The target is a carrier domain-containing protein from Streptomyces, and the sequence used here may be just one domain of it. The site is a mostly helical surface where exposed hydrophobic side chains lie beside acidic ones.

Target sequence: MSSPTVEKTDAGPSPLELTAWLTERIATHLEMPAEDIRTDEPLGAYGLDSIYALTVVAEIEDHLGVTLEPTVMWDEPTVAGLVDIILAELPLAA

Starting minibinder, 87 residues: SERRRRERRRAFAQFLADTADALEERLRAIAAAHPGGAEEARELEALIREFRRRIEEFRRDPDGEAAVLRLVKIVLRRFRGYAERNQ

A model of the two together, with the target as the first chain:
């Protein structure tokens, strides 16, 4: 078994690495396999309530050092949409 | 654009209010199942009440944003700890 290595680079995480990390965090809260979460499905379809949604936002901010408006979660985001928002907030990409 | 900023603030305040409702509902369910944590549950309920008050202040005044965002993080941290101890 090989584990992907998350490199500490100046470029930050790749979109694929961010997608995997975010999916795993959400899957943990939902108590389901990460592979069962579709990145293009609105997260509300999986029953992610506002408590867990705000917890995930805080975890993203702490993990990546970005600032997110918590309103991003009440507009029924997908994993893919959150990844796009996060990448836009990373300092190098801006 | 003052109208757009006020509309966005009101929408976010409503989202926070819905979160407070959900927290209180879950708190009451846990407290009913685990009466040994009643004092912590009472303290958390008071904290949620303060959170609701700050939400209403923010709804009317954008200067309240930092306070309400700080308080929601405190409330969530306290709730997670309480829920973990009473599962």
């Amino acid at each position: 078994m090989s584990s992907p290595t998350v490199e500490k680079t100046d470029a930050g995480p790749s979109p694929l690495e961010l997608t995997a990390w975010l999916t795993e965090r959400i899957a943990t809260h939902l108590e389901m396999p990460a592979e069962d979460i579709r990145t293009d499905e609105p997260l509300g379809a999986y029953g992610l309530d506002s408590i867990y949604a705000l917890t995930v936002v805080a975890e993203i901010e702490d993990h990546l050092g970005v600032t997110l408006e918590p309103t991003v979660m009440w507009d029924e985001p997908t994993v893919a949409g959150l990844v796009d928002i996060i990448l836009a907030e990373l300092p190098l990409a801006a | 654009s003052e109208r757009r900023r006020r509309e966005r603030r009101r929408a976010f305040a409503q989202f926070l209010a819905d979160t407070a409702d959900a927290l209180e509902e879950r708190l009451r369910a846990i407290a009913a199942a685990h009466p040994g944590g009643a004092e912590e549950a009472r303290e958390l309920e008071a904290l949620i009440r303060e959170f609701r008050r700050r939400i209403e202040e923010f709804r009317r005044d954008p200067d309240g944003e930092a306070a309400v965002l700080r308080l929601v993080k405190i409330v969530l941290r306290r709730f997670r700890g309480y829920a973990e101890r009473n599962q």

All the complexes described here are modeled and all the binding outcomes are predicted from them, with nothing measured.

The starting binder meets the target with helices 1 and 3. Along helix 1, Ala11, Phe12 and Phe15 together cover the target's Pro70, Thr71, Trp74, Ser50 and Leu54, and Thr19 hydrogen bonds to target Ser50. The binder's Ala22, Leu23 and Arg26 gather around target Ile51, with Arg26 also pairing with target Asp49. From helix 3, Leu69 rests on target Pro70, Lys73 forms a salt bridge with target Glu61, and Leu76 lies against target Ile51 and Leu54.

True or false: Arg26Tyr would boost the binder's affinity for the target? False; predicted affinity stays about level. The tyrosine keeps helix 1 in contact with target Ile51 but gives up the salt bridge to Asp49. Elsewhere, binder Thr19 reaches target Ile51 and binder Arg77 pairs with target Asp62, which may offset the loss. The starting sequence remains the working design, the best so far and the basis for the next variant.

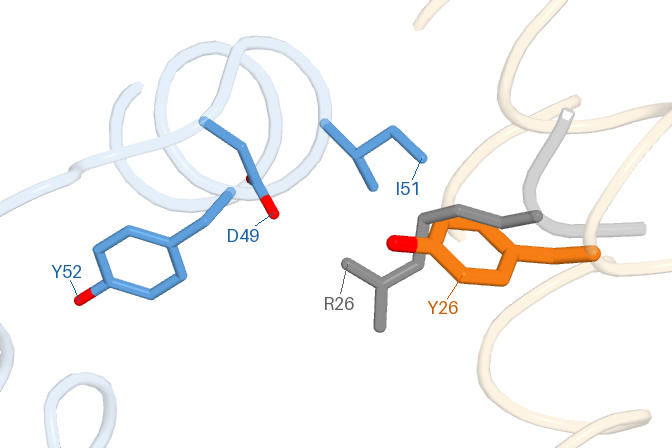
Arg26Tyr beside target Asp49, Ile51 and Tyr52, with the old side chain in gray, the new one in orange and the target's residues in blue. Each close-up shows one of several predicted models, with close polar atoms joined by dashes; some don't hold up in repeat predictions, and the text doesn't count them.

Could Val72Gly weaken the interaction with the target? Yes, it is predicted to. Val72, on binder helix 3, only grazes target Leu54, yet the glycine variant cannot be placed on the target with confidence. Glycine has no side chain and favors helices poorly, so the cost may lie in the binder's own structure. Val72 stays.

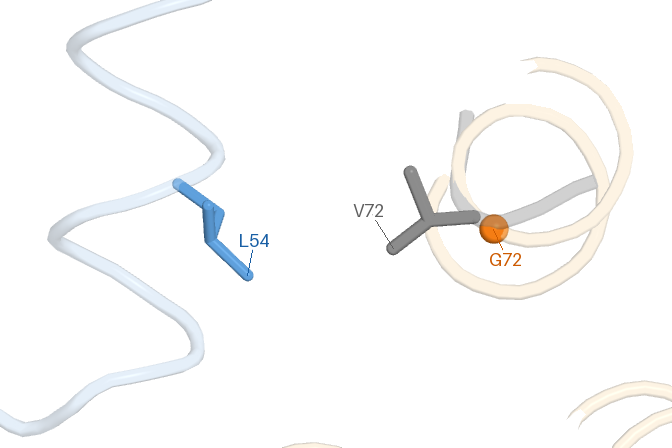
Val72Gly near target Leu54, with the variant laid onto the earlier design's pose.

Suppose Leu69Val were introduced into the binder. What would happen to its binding? Little change is predicted. Leucine at this helix 3 position rests on target Pro70. The model settles on no reliable arrangement for the variant, so whether the shorter valine keeps that contact is unknown. The working design keeps leucine.

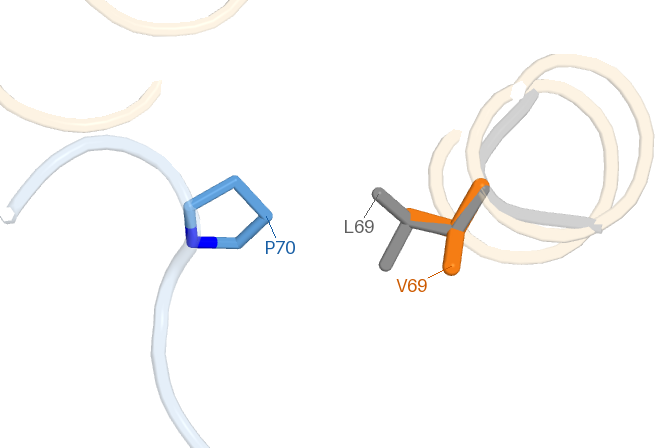
Leu69Val near target Pro70, with the variant superimposed on the earlier design's pose.

Should Leu76Ala go into an affinity-maturation round? It is optional; predicted binding seems unaffected. Alanine removes most of a helix 3 side chain that lies against target Ile51 and Leu54, which suggests that this bulk is dispensable here. The variant's placement is too uncertain to show how it copes, and the substitution is not carried forward.

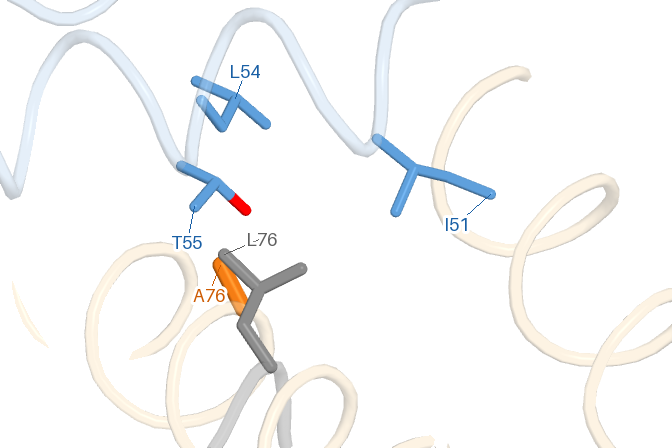
Leu76Ala with target Ile51, Leu54 and Thr55.

True or false: Ala22Leu would raise the binder's affinity? True, predicted affinity goes up. Alanine on helix 1 touches only target Ile51, whereas leucine keeps that contact and extends to Asp49 in the adjoining target loop. The longer side chain probably covers surface that a methyl group cannot reach. Leu22 joins the working design.

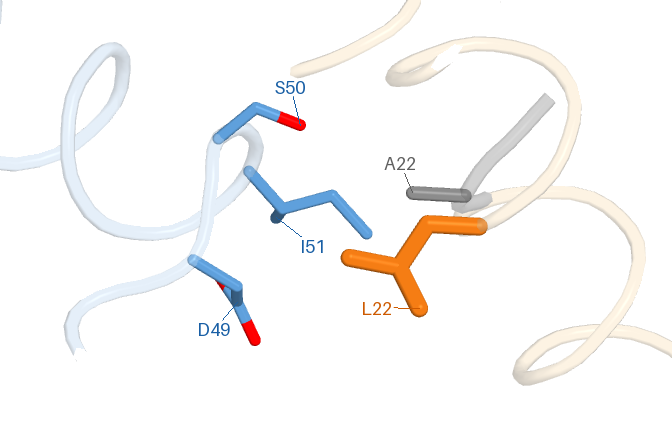
Ala22Leu with target Asp49, Ser50 and Ile51.

Could Phe15Trp weaken the interaction? Unlikely; it is expected to strengthen it. Both aromatic side chains reach from helix 1 to target Ser50, Leu54 and Trp74. Since the partners are the same, the gain plausibly comes from the larger indole ring filling the space among them more completely. Trp15 is carried forward alongside Leu22.

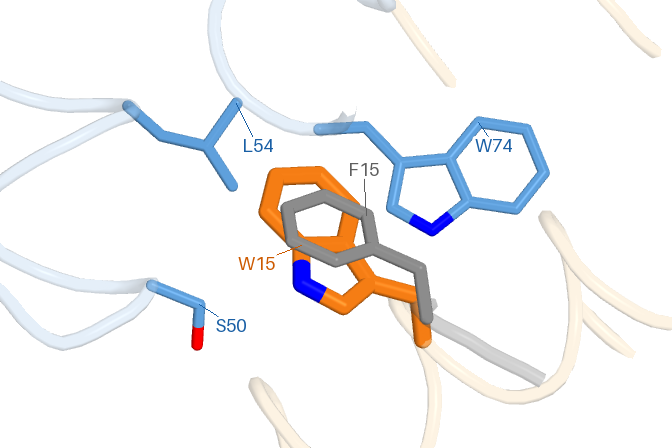
Phe15Trp among target Ser50, Leu54 and Trp74.

Suppose Arg26Ile were introduced. How would binding respond? It is predicted to weaken. The salt bridge to target Asp49 disappears, and isoleucine only brushes target Ile51. Tyrosine also lacks the charge but stays against Ile51 and is tolerated, so the trouble may be losing the charge pair and the packing together. Arg26 stays.

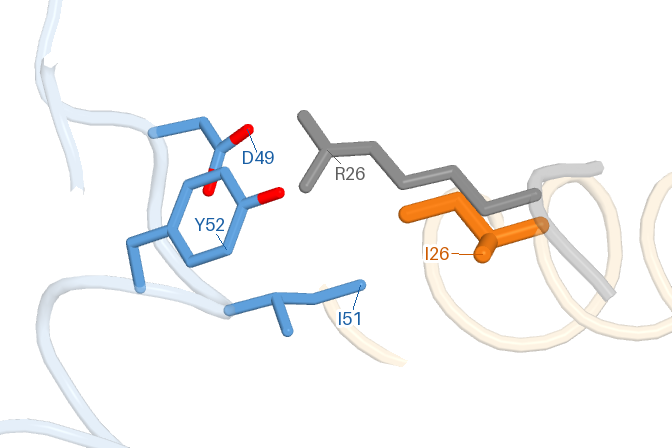
Arg26Ile beside target Asp49, Ile51 and Tyr52.

Should Arg8Leu go into the maturation round? No; it seems to undermine binding in the model. In the working design, Arg8 on helix 1 lies against target Trp74, and so does its replacement, so the contacts do not explain the decline. Arginine's flat, charged tip may suit an aromatic ring near target Asp75 better than leucine does. The substitution is left out.

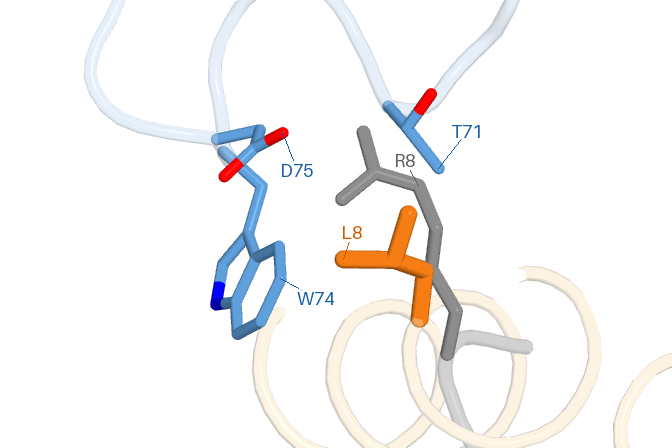
Arg8Leu with target Thr71, Trp74 and Asp75, the old binder laid onto the new pose.

True or false: Arg80Pro would boost affinity? False; predicted affinity probably goes down. Arg80 on helix 3 lies against target Thr55 and Glu59 and forms a salt bridge with the latter. Proline holds no consistent contact, and the binder shifts, bringing its Arg85 against target Tyr52. Lacking a backbone amide hydrogen, proline may distort the helix. The working design retains Arg80.

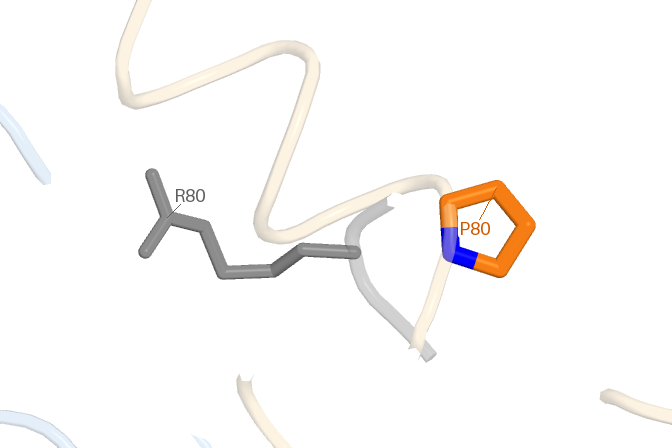
Arg80Pro with the old binder laid onto the new pose and no target residue near enough to draw.

Could Trp15Val weaken the interaction? Yes, and the predicted loss is large. Tryptophan spans target Ser50, Leu54 and Trp74, while the valine variant has no dependable modeled fit. A small side chain that branches close to the backbone is probably unable to cover that patch, and it also favors a helix less. Trp15 is kept.

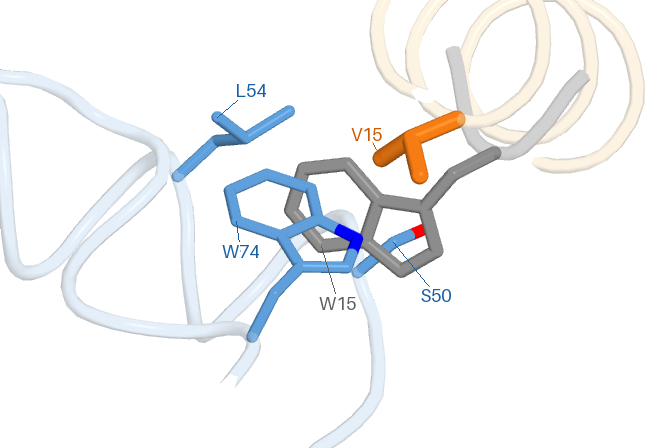
Trp15Val among target Ser50, Leu54 and Trp74.

Suppose Leu23Phe were introduced. What would happen to binding? It is predicted to improve greatly. This helix 1 position touches target Ile51 before and after, though the ring offers a broader hydrophobic face. Farther away, binder Leu69 gains contact with target Thr71 and binder Val72 with target Pro70, while binder Ala11 leaves target Trp74. The ring may therefore help the whole interface seat better. Phe23 enters the working design.

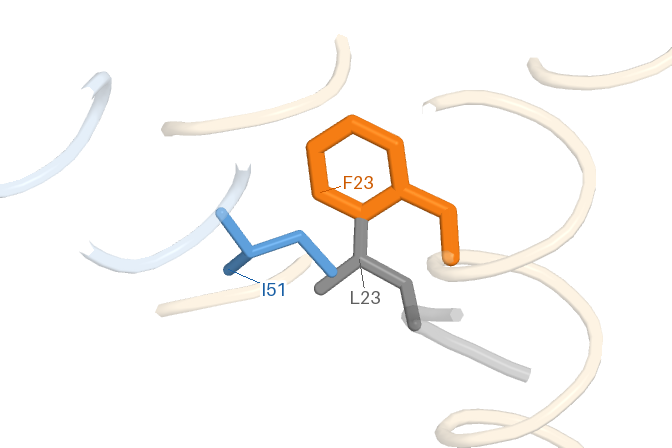
Leu23Phe beside target Ile51.

Does Thr19Asn belong in the maturation round? No; it severely undermines predicted binding. Thr19, between Trp15 and Phe23 on the face of helix 1, both hydrogen bonds to target Ser50 and nestles against it. Asparagine can also form hydrogen bonds, but this variant yields no trustworthy complex. The position may need threonine's compact pairing of a hydroxyl and a methyl group. Thr19 stays.

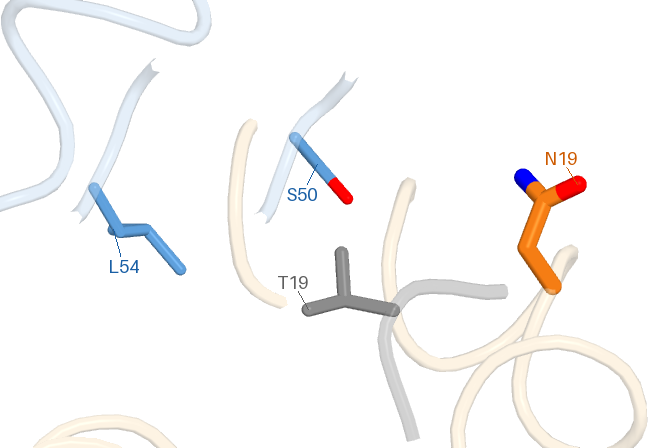
Thr19Asn near target Ser50 and Leu54, with the variant laid onto the earlier design's pose.

True or false: Leu76Lys would increase affinity? False; computed affinity falls sharply. Leu76 sits against target Leu54 in the working design, and with lysine the binder's placement becomes uncertain. Alanine is tolerated here in the starting design, so the likelier problem is burying a charge against hydrophobic surface, more than losing leucine itself. Leu76 is retained.

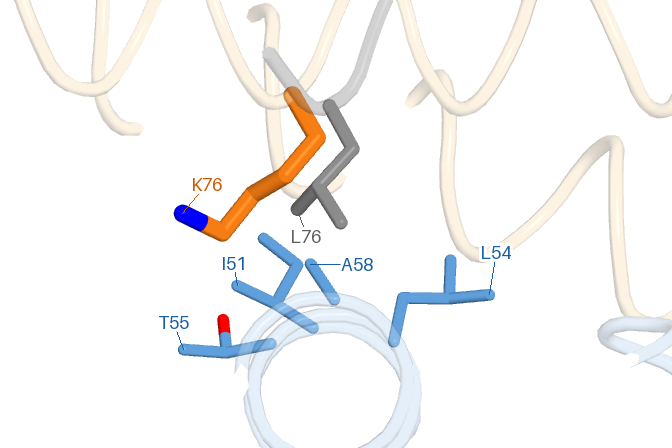
Leu76Lys with target Ile51, Leu54, Thr55 and Ala58.

Could Trp15Gln weaken the interaction? Yes, weaker binding is expected. Glutamine still touches target Trp74 but loses Ser50 and Leu54, and binder Arg8 also comes away from Trp74. The binder's Phe23 and Val72 pick up contact with target Leu54, which may be why the cost is smaller than with valine. The working design is unchanged.

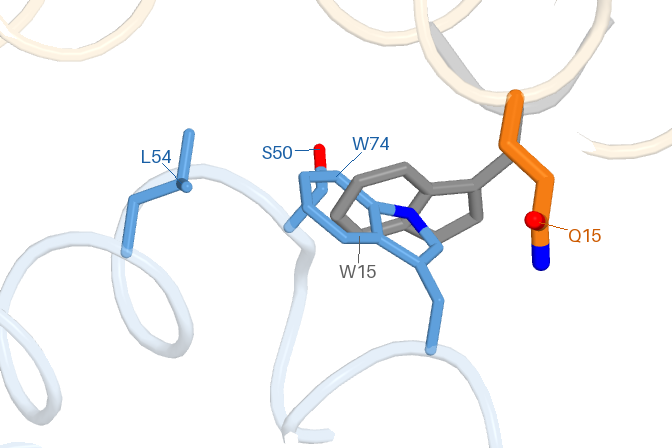
Trp15Gln among target Ser50, Leu54 and Trp74.

Suppose the binder carried Arg80Gln. What would become of its binding? Hardly any change is predicted. In the current working design, Arg80 only skims target Thr55, Ala58, Glu59 and Asp62, and glutamine just grazes Thr55. The charge appears to add little, which fits the idea that proline's probable cost comes from the backbone. Arg80 stays.

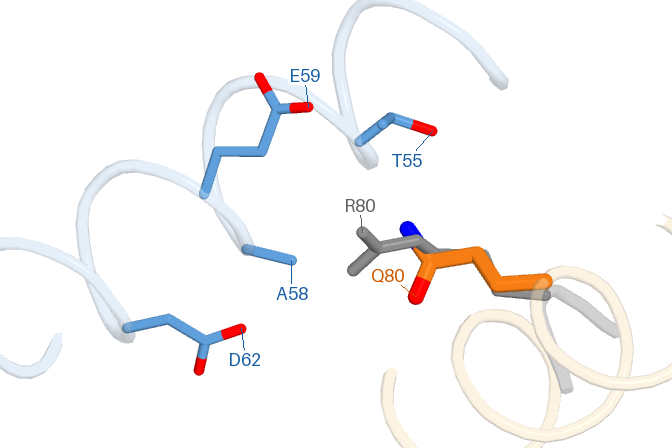
Arg80Gln with target Thr55, Ala58, Glu59 and Asp62.

Should Trp15Ile go into the maturation round? No; modeled binding is far weaker. Isoleucine keeps target Trp74 but loses Ser50 and Leu54. Binder Leu16 comes into contact with target Trp74 as binder Arg8 leaves it. Isoleucine and valine both cost more than polar glutamine, so hydrophobicity alone seems a poor substitute for the ring's reach and shape. Tryptophan remains.

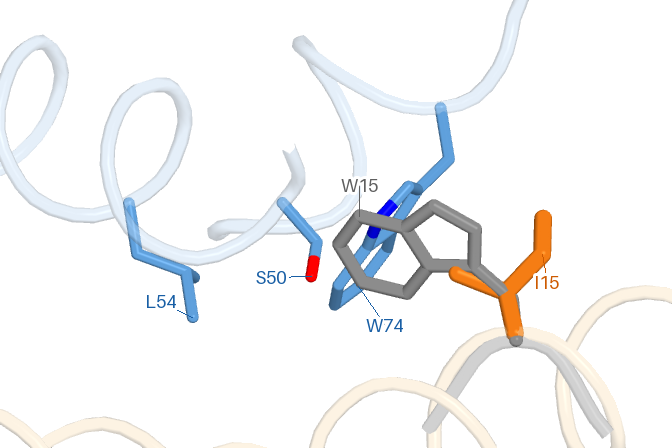
Trp15Ile among target Ser50, Leu54 and Trp74.

True or false: Leu69Ser would boost affinity? True, it rises in the prediction. Leucine touches target Pro70 and Thr71, and serine keeps only Pro70. However, binder Ala11 regains target Trp74 and binder Leu76 adds target Thr55. A small polar residue may let the helices settle more closely, a benefit not seen with the somewhat bulkier valine in the starting design. Ser69 is carried forward.

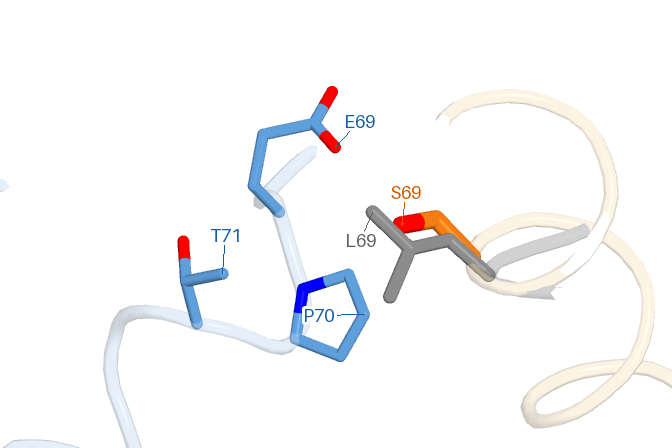
The binder's Leu69Ser beside the target's Glu69, Pro70 and Thr71.

Could Lys73Arg weaken the interaction? Yes, the model suggests it does. From helix 3, either side chain forms a salt bridge with target Glu61 and a hydrogen bond to the backbone of target Leu68, so these contacts do not explain the difference. Binder Leu76 does lose target Thr55, hinting that arginine's larger tip disturbs the fit nearby. Lys73 is kept.

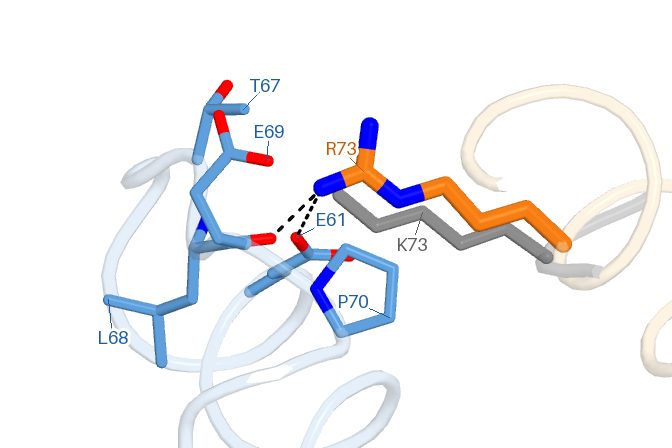
Lys73Arg with target Glu61, Thr67, Leu68, Glu69 and Pro70.

Suppose Leu22Arg were introduced. What would happen to binding? It is expected to stay much the same. Arginine keeps the contact with target Ile51 and trades packing against Asp49 for a hydrogen bond to target Ser50. Its long hydrocarbon stem can probably stand in for leucine, suggesting that reach matters more here than charge. The working design keeps Leu22.

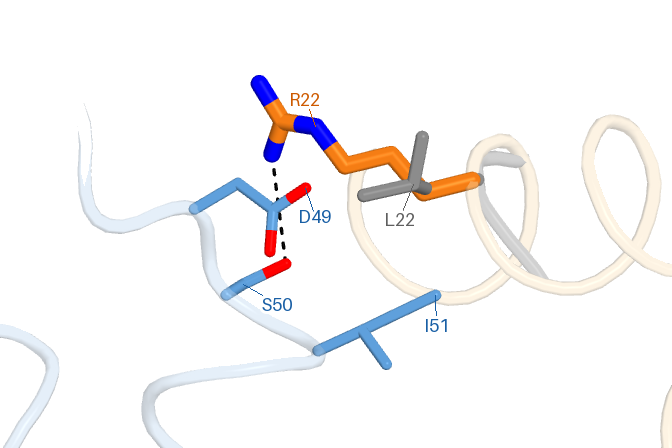
Leu22Arg with target Asp49, Ser50 and Ile51.

The best design of the series carries Phe15Trp/Ala22Leu/Leu23Phe/Leu69Ser. Its predicted binding is far better than that of the start, and its interface is modeled with confidence.

Final sequence: SERRRRERRRAFAQWLADTADLFEERLRAIAAAHPGGAEEARELEALIREFRRRIEEFRRDPDGEAAVSRLVKIVLRRFRGYAERNQ

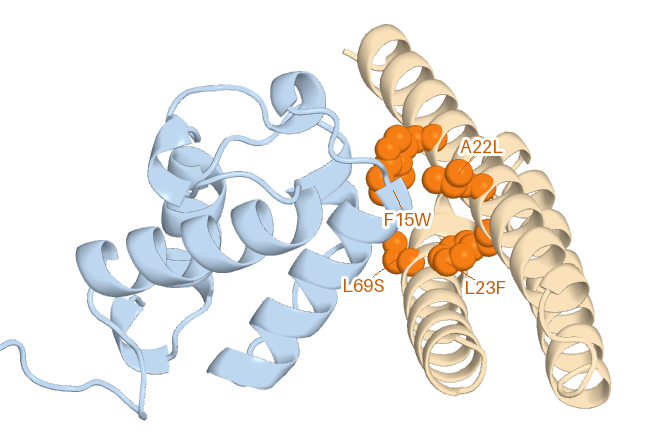
The whole final complex, with the target in pale blue, the binder in pale orange and the side chains that differ from the start as orange spheres.

What, then, does this target want from a binder? On helix 1, the predictions favor broad aromatic side chains on either side of a compact polar one. Tryptophan at position 15 spans target Ser50, Leu54 and Trp74, phenylalanine at 23 covers target Ile51, and threonine at 19 hydrogen bonds to target Ser50. Position 22 does best with a side chain longer than alanine, either leucine or arginine. Position 26 appears to need one that stays against target Ile51, as arginine and tyrosine do. Arginine is preferred to leucine at position 8, where it joins the binder's Ala11 and Phe12 around target Trp74.

On helix 3, the predictions favor a small serine at 69 and valine over glycine at 72, both beside target Pro70. Lysine is preferred at 73, facing target Glu61 and the Leu68 backbone, and a nonpolar residue at 76, against target Leu54 and Thr55. In the final model, binder Arg77 also pairs with target Glu61 and Asp62, and binder Phe79 touches target Ile51, though no variant tests either. Position 80 accepts arginine or glutamine.

The largest predicted losses come from valine or isoleucine at binder position 15, asparagine at 19 and lysine at 76. The predictions also argue against leucine at 8, glutamine at 15, isoleucine at 26, glycine at 72, arginine at 73 and, less certainly, proline at 80.